# Exploring a minibinder against a flavin reductase like protein

The target is a flavin reductase like domain-containing protein from Planctomycetota.

Target sequence: MQEHGLLLSSAGADGRPNVMAVGWGCPGVIWGRPVFVVLVRPSRFTFGNIEATGEFVVNVPGDDMHETCMYCGTKSGRDVDKFAERGLEAVAAETVGAPLIGQCVRHYECRVVHRNDVVDAAIDAEIRSQAYAKGDFHRLYYGQVLRTAARE

Starting binder sequence: GYRVIDEEKLKKYAKGIKNPALAQLYTLVILMPINAKKLLKLLKKYSKGDTPFSKKAKEFLELVEKKGAKTLSEIEEAFFEFQEEYEKKNQ

Computed backbone of the complex, before any changes:
């Protein structure tokens, strides 16, 4: 996994872009498909966007983007345009309505093919106490990778 | 320059995987969010073990070195060739 985490971009039904940090993603092959699994809390603005569109982009930041990742991870995107605040370039994706982040070095365009929630009754007690003491259980989005691009 | 792998290619090669070691290699080479330098370092590291995945990684690394592949595009192209040849021989 890369050292600075990932940036998850989305757009609402109205096309308004948003970005949040995620600590890591889980890529793999599931159902004979390339899938990138991301976890999003219901309290995050991104959650509404993915619920509305079923689409997102996973962006790999460059080594010089550490402060941007920290900002996106600690700042609520609910009332803040993180693209404008950090000068991020929203670039139209090829296969989804969510934008690429132009400054990032790698992109995965994803369409949700399955979703499920972290189940309170099933989660390990230590993980629950560390991640969900106040609820807000993540939804897992299984995003089929429709296209990936990288700068060389 | 950008290297791009489109939906048709991603799906084609994912659909054909019936070998767990090959699925792990697809994930490492095609899907992991790492650059070419780190990918090659990991391939070399994993090639030194004696698990089914390590043996597959060693076979693939030999092809990568034979072709002189150094960029993500080159390594990924080598992987799709590797996967096609391996799947044909093992069906």
């Amino acid at each position: 996994m890369q050292e600075h985490g990932l940036l998850l971009s989305s757009a609402g039904a109205d096309g308004r872009p948003n970005v949040m940090a995620v600590g890591w993603g889980c890529p793999g092959v599931i159902w004979g498909r390339p899938v990138f699994v991301v976890l999003v809390r219901p309290s995050r603005f991104t959650f509404g966007n993915i619920e509305a569109t079923g689409e997102f982009v996973v962006n790999v930041p460059g080594d010089d983007m550490h402060e941007t990742c920290m900002y996106c991870g600690t700042k609520s995107g609910r009332d803040v345009d993180k693209f404008a605040e950090r000068g991020l370039e929203a670039v139209a994706a090829e296969t989804v309505g969510a934008p690429l982040i132009g400054q990032c070095v790698r992109h995965y365009e994803c369409r949700v093919v399955h979703r499920n929630d972290v189940v309170d009754a099933a989660i390990d007690a230590e993980i629950r106490s560390q991640a969900y003491a106040k609820g807000d259980f993540h939804r897992l989005y299984y995003g089929q990778v429709l296209r990936t691009a990288a700068r060389e | 320059g950008y290297r791009v792998i489109d939906e048709e290619k991603l799906k084609k090669y994912a659909k054909g995987i019936k070998n767990p070691a090959l699925a792990q290699l697809y994930t490492l080479v095609i899907l992991m969010p790492i650059n070419a330098k780190k990918l090659l370092k990991l391939l070399k590291k994993y090639s030194k073990g004696d698990t089914p995945f390590s043996k597959k990684a060693k076979e693939f690394l030999e092809l990568v070195e034979k072709k002189g592949a150094k960029t993500l595009s080159e390594i990924e192209e080598a992987f799709f060739e590797f996967q096609e040849e391996y799947e044909k021989k093992n069906q």

Every structure and outcome here is a computational prediction, untested by experiment.

## 1. L31->W and P33->T

Binder L31, in helix 2, rests against target P27, G28 and P34 and makes a backbone hydrogen bond to Y108. Binder P33, in the following loop, touches target M1, L6 and Y108. What happens with tryptophan and threonine in their places?

Result: The mutant ranks lower, so the starting design remains the incumbent, the best design so far. No reliable bound arrangement emerges. Tryptophan may be too bulky, or the loop may miss proline's rigidity.

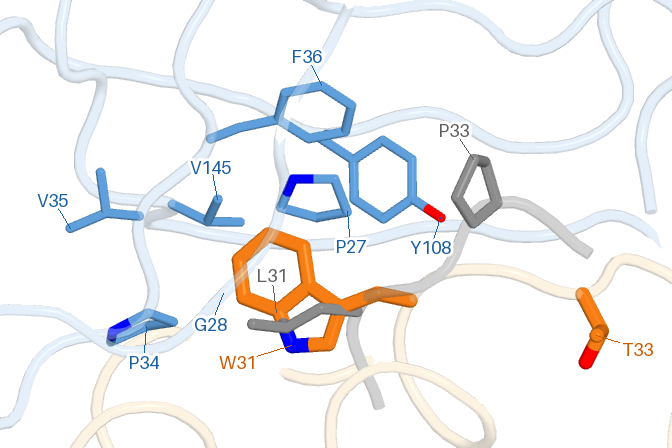
L31->W, with the old side chain in gray, the new one in orange and target residues, including P27, P34 and Y108, in blue. Dashes in these pictures mark polar contacts in a single prediction; the description keeps to bonds found in a majority of the models.

## 2. E7->H and L10->Y

In binder helix 1, E7 meets target L146 through packing and a backbone hydrogen bond, while binder L10 lies against target V145, R147 and T148. How do two ring-bearing side chains fare here?

Result: They come out far behind in the prediction and are dropped. The binder cannot be placed with confidence. Tyrosine may crowd a space suited to leucine, though histidine could also be responsible.

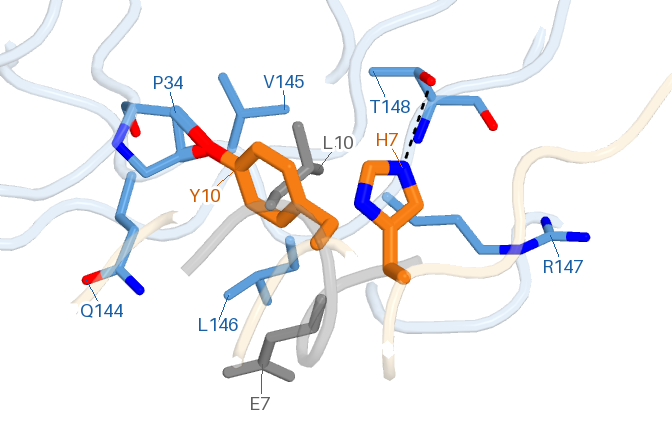
E7->H and L10->Y beside target V145, L146, R147 and T148.

## 3. R3->Y and K11->R

R3, on the binder's strand, pairs its backbone with target A150 and leans on E152. Binder K11, in helix 1, sits near the similarly positive target R33. What follows from making position 3 aromatic and position 11 an arginine?

Result: The mutant ranks far higher and becomes the incumbent. Y3 keeps the backbone bond, and R11 now packs against target R33 despite their like charges. Binder G1 loses its bond to target E152, and binder I5 its packing on target T148. Arginines can stack their flat ends, which might help, but neither change is tested alone.

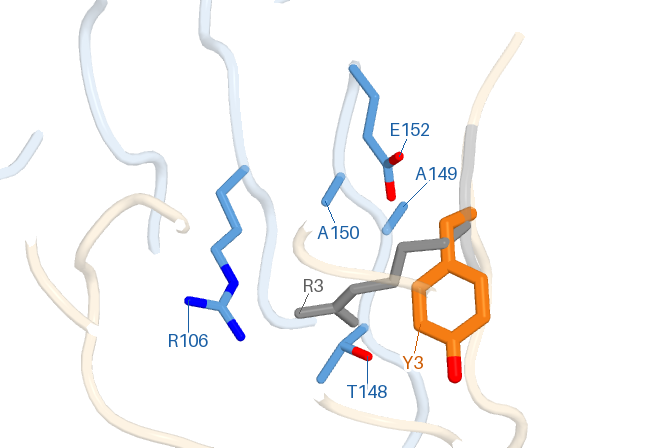
R3->Y near target R106, A149, A150 and E152.

## 4. L10->R and L31->I

Binder L10 covers target V145, R147 and T148, and binder L31 covers target P27, G28 and P34. What if the first gains a charge and the second changes its branching?

Result: This pair ranks far lower, and the incumbent stays. The placement is too uncertain to give contacts. A positive charge beside target V145 and R147 is plausibly costly, and isoleucine may also fit its patch poorly.

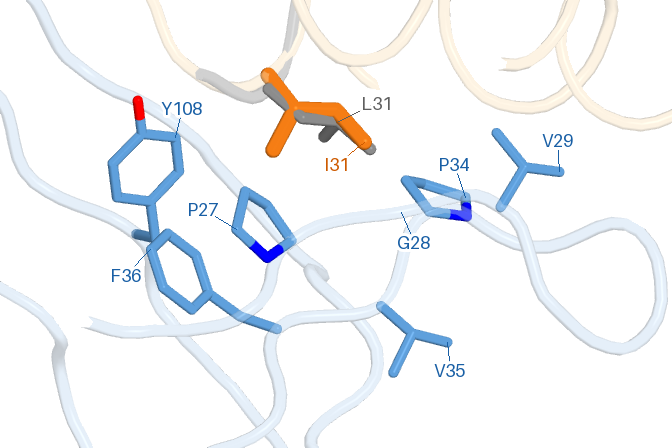
L31->I among target P27, G28, P34 and Y108.

## 5. Y2->M and A23->M

Binder Y2, on the strand, hydrogen-bonds to target H107 and lies across H107, A149, A150 and R151. Binder A23, in helix 2, only grazes target V29. What does methionine do at both sites?

Result: The ranking is about level, so neither change is kept. M2 retains target A149 through R151 but loses H107, while M23 settles against target V29. Binder K15 also loses its backbone bond to target G32. Gains and losses may cancel, or each may matter little.

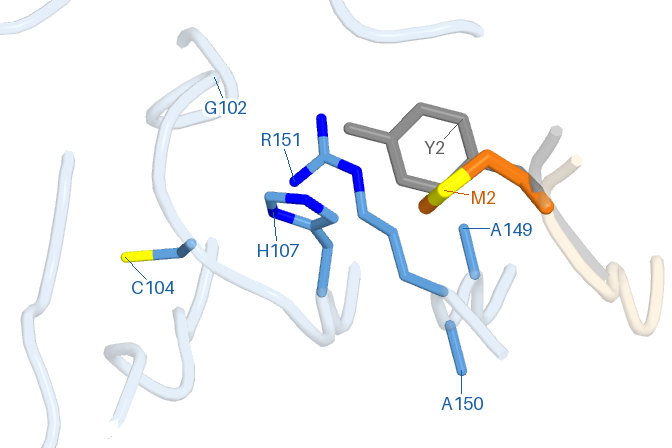
Y2->M beside target H107, A149, A150 and R151.

## 6. L10->P

Binder L10 reaches from helix 1 to target V145, R147 and T148. How does the design respond to proline here, with nothing else changed?

Result: It falls far behind the incumbent, with no dependable bound structure, and leucine stays. This time position 10 alone is responsible. Proline lacks both leucine's reach and the backbone NH used in helical hydrogen bonds, so it probably harms the packing, the helix or both.

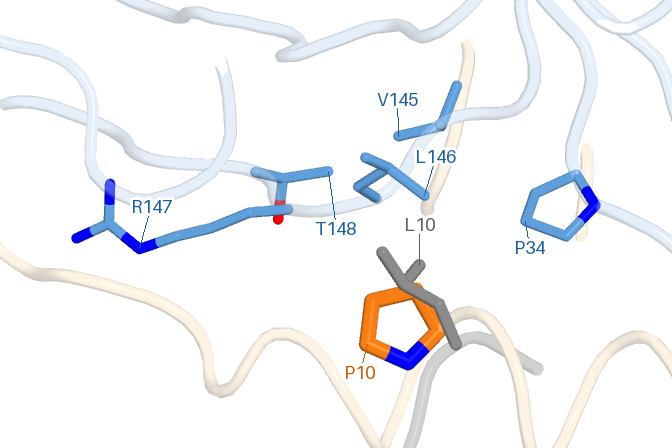
L10->P facing target V145, R147 and T148.

## 7. Y2->F and I5->Y

Binder Y2 touches and hydrogen-bonds to target H107, and binder I5, further along the strand, pairs its backbone with target T148. What comes of removing the hydroxyl at position 2 and adding a ring at position 5?

Result: The mutant ranks far lower and is set aside. F2 keeps its packing but loses the hydrogen bond, while Y5 adds packing on target T148. Farther away, binder M32 and I34 lose their backbone bonds to target R106, and binder P33 trades target Y108 for V60. That disturbed loop may explain the drop, though either change could cause it.

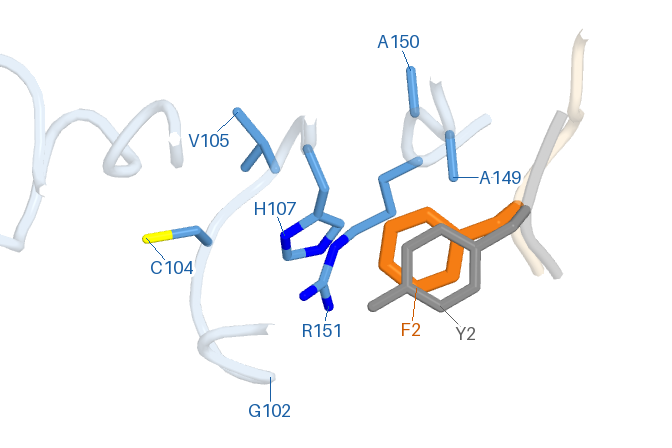
Y2->F near target H107, A149, A150 and R151.

## 8. E76->N

Binder E76, in helix 5, forms a salt bridge with target R106. What is the effect of a shorter, neutral asparagine?

Result: The mutant comes out ahead in the prediction and is the new incumbent. N76 only brushes target R106, and binder V4 gains contact with target A149. The contacts do not clearly explain the gain. One possibility is that the salt bridge does not repay the cost of taking its charges out of water.

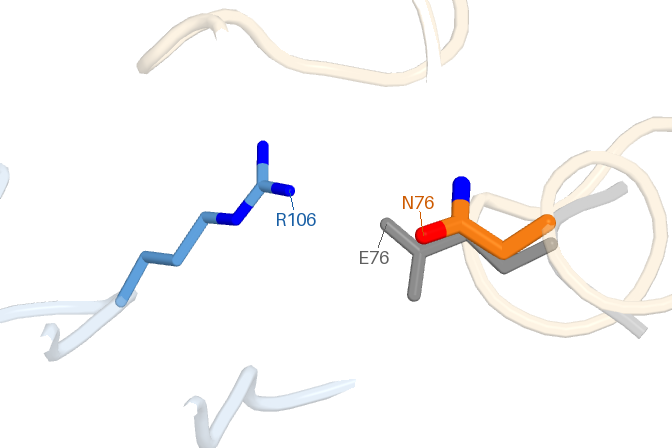
E76->N beside target R106.

## 9. E8->K

Binder E8 sits in helix 1 without lasting contact with the target. Does reversing its charge matter?

Result: The ranking hardly moves, and E8 is retained. Lysine finds no regular target partner either, which suggests that the interface is fairly indifferent to charge here.

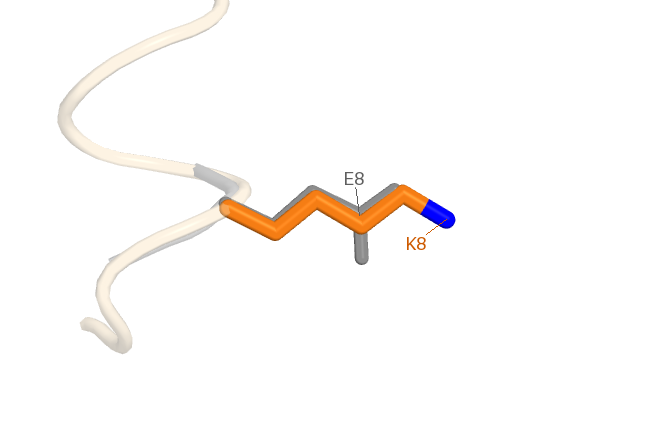
E8->K, with no target residue close enough to show.

## 10. Y3->F

In the incumbent, binder Y3 pairs its backbone with target A150 and rests on E152. What happens when its ring loses the hydroxyl?

Result: The mutant ranks lower, so tyrosine stays. F3 keeps both contacts and adds packing on target A150. Binder G1 and L72 gain backbone bonds to target E152, while binder V4 loses target A149. The hydroxyl seems useful, perhaps because it suits a partly exposed site, but the contacts do not show why.

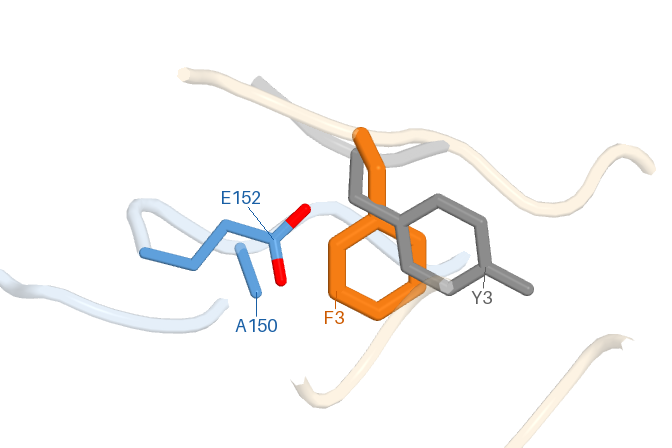
Y3->F next to target A150 and E152.

## 11. L31->M and L72->A

Binder L31 fits against target P27, G28 and P34, while binder L72, in helix 5, leans on target R106. How do a flexible methionine and a small alanine compare with these leucines?

Result: Together they come out far behind, and both leucines remain. M31 exchanges target G28 for V35, and A72 no longer packs against target R106. Binder T27 and P33 lose target G28 and Y108, respectively. A shifted helix 2, lost support for R106, or both could account for the fall.

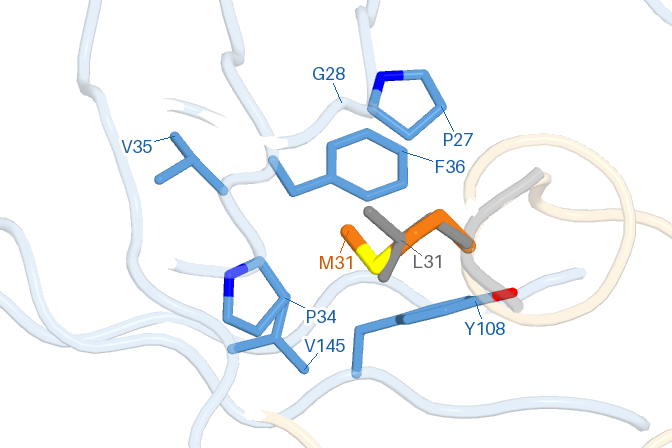
L31->M among target P27, G28, P34, V35 and Y108.

## 12. K15->E and T71->Y

Binder K15, in helix 1, lightly touches target G32 in the incumbent, and binder T71, in a loop, just reaches target E152. What do a charge reversal and a large ring bring?

Result: The mutant ranks far lower and is discarded. E15 makes a backbone bond with target G32, Y71 skims target R106, and binder S73 loses its backbone bond to target E152. These modest differences leave so large a drop unexplained.

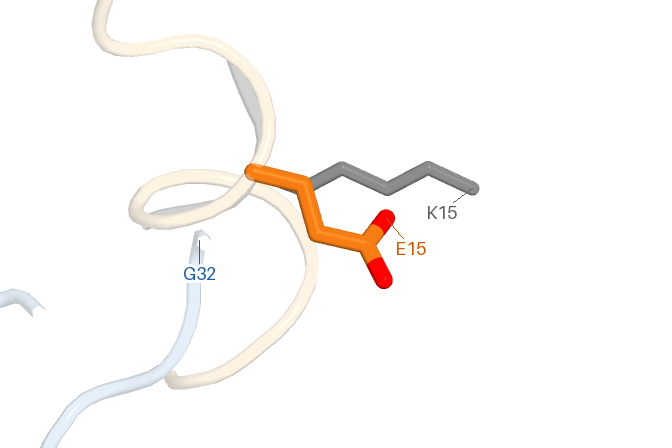
K15->E beside target G32.

## 13. K56->L and A78->L

Binder K56, in helix 4, and A78, in helix 5, have no persistent contact with the target. What happens when both become leucine?

Result: The mutant ranks higher and takes over as the incumbent. Neither leucine engages the target, and binder V4 loses target A149, so the interface offers no explanation. Leucine favors helices and may improve the binder's internal packing, but the two changes cannot be credited separately.

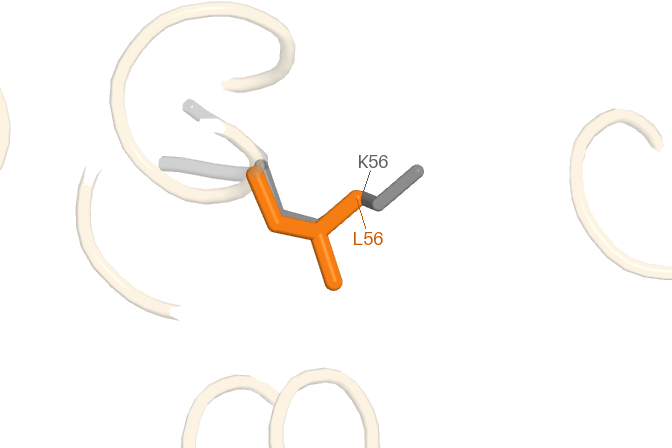
K56->L, with no target residue near enough to draw.

## 14. V4->W and L31->F

Binder V4, on the strand, touches target R147, and binder L31 sits on target P27, G28 and P34. How does the interface respond to aromatic rings at both positions?

Result: The design comes out far behind in the prediction, leaving the incumbent in place. W4 adds target A149, and F31 adds packing on target V35, F36, Y108 and V145. Yet binder T27, M32 and P33 lose packing on target G28, P27 and Y108, respectively. The extra bulk may gain its contacts by lifting neighboring residues away.

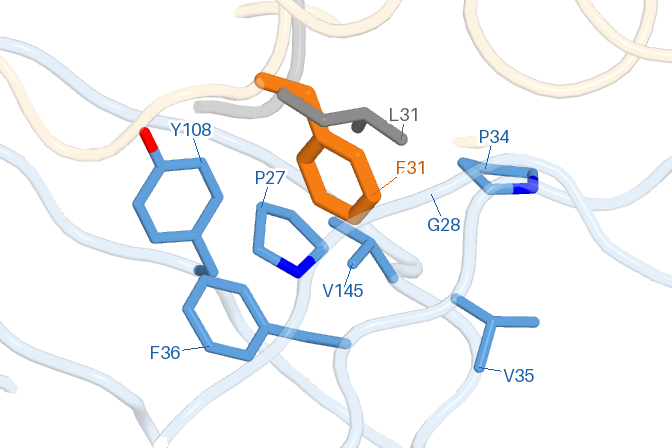
L31->F surrounded by target P27, P34, V35, F36, Y108 and V145.

## 15. G1->L and E7->D

G1, at the binder's tip, grazes target A150, R151 and E152. Binder E7 packs against target L146 and bonds to its backbone. What if the first grows and the second shortens?

Result: The mutant roughly ties with the incumbent and is not adopted. L1 remains peripheral, D7 keeps both interactions with target L146, and the charges of binder R11 and target R33 are no longer close. Aspartate is probably tolerated because the hydrogen bond runs through the backbone.

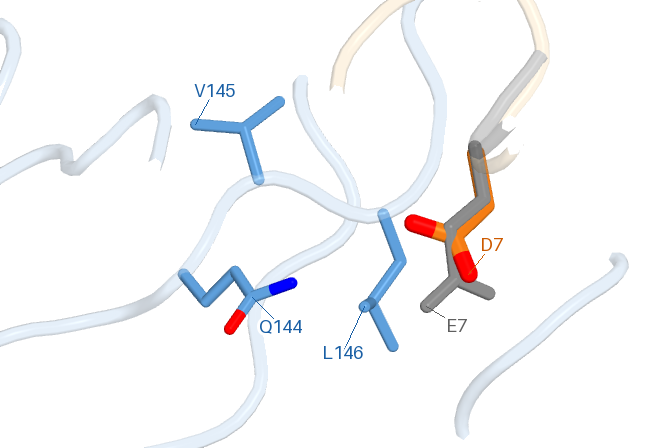
E7->D alongside target Q144, V145 and L146.

## 16. Y3->I and D6->S

Binder Y3 pairs its backbone with target A150, and binder D6, in the loop after the strand, makes glancing contact with target L146. Where do isoleucine and serine place the design?

Result: It ranks far lower, and the incumbent holds. Both positions keep those contacts, and binder Y2 gains packing on target H107, so the contacts reveal no cause. Losing tyrosine may hurt, as in mutant 10, or aspartate may better stabilize the start of helix 1.

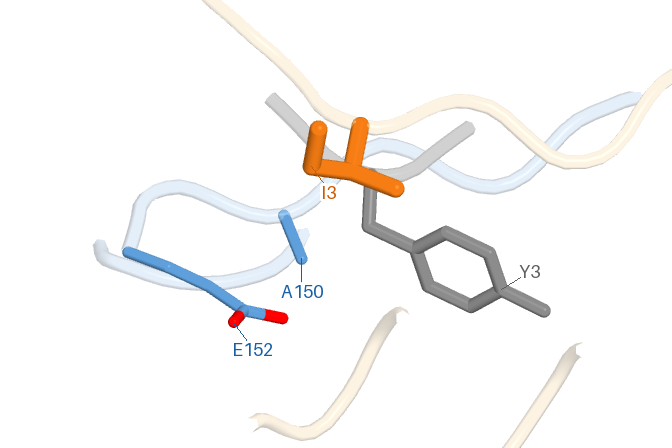
Y3->I beside target A150 and E152.

## 17. N19->D and K38->E

Binder N19, in a loop, and K38, in helix 3, make no sustained target contact. Does negative charge at these sites shift the prediction?

Result: The mutant ranks about the same, and the incumbent is kept. Neither acid acquires a steady target partner, which probably explains the lack of effect.

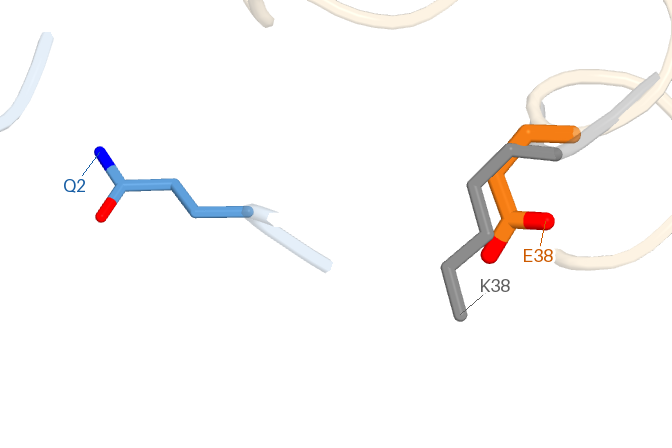
K38->E with target Q2.

## The best design and what the target wants

The best design is mutant 13, which ranks far higher than the start and has a confidently predicted interface. It carries R3->Y, K11->R, K56->L, E76->N and A78->L.

Final binder sequence: GYYVIDEEKLRKYAKGIKNPALAQLYTLVILMPINAKKLLKLLKKYSKGDTPFSKLAKEFLELVEKKGAKTLSEINELFFEFQEEYEKKNQ

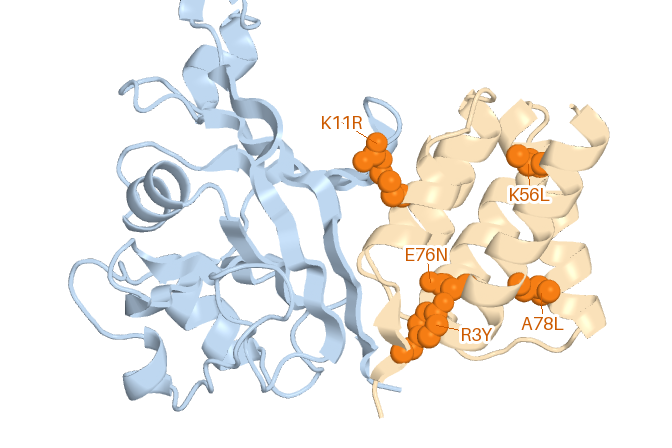
The whole final complex, with the target in pale blue, the binder in pale orange and side chains that differ from the start as orange spheres.

The predictions favor an interface built on backbone hydrogen bonds. Binder positions 3, 5 and 7 pair with target A150, T148 and L146, while binder I30, L31, M32 and I34 bond to target R106 or Y108.

Around these bonds, they favor close-fitting nonpolar side chains: leucine at binder position 10 against target V145 and R147, and leucine at 31 against target P27, G28 and P34, flanked by binder Y26 and T27. Every mutant altering either leucine ranks lower, although only L10->P is tested alone.

At binder position 3, tyrosine is preferred to phenylalanine, and at 76, neutral asparagine is preferred to a salt-bridging glutamate. Support for binder R11 against target R33, binder L72 against target R106, and leucines at 56 and 78 comes only from paired changes.

The predictions argue against proline at position 10 and, less directly, against charge or bulk there, reshaping position 31, or changes that loosen the loop after helix 2. Added contacts alone are a poor guide on this target, since several mutants gain them and still come out behind.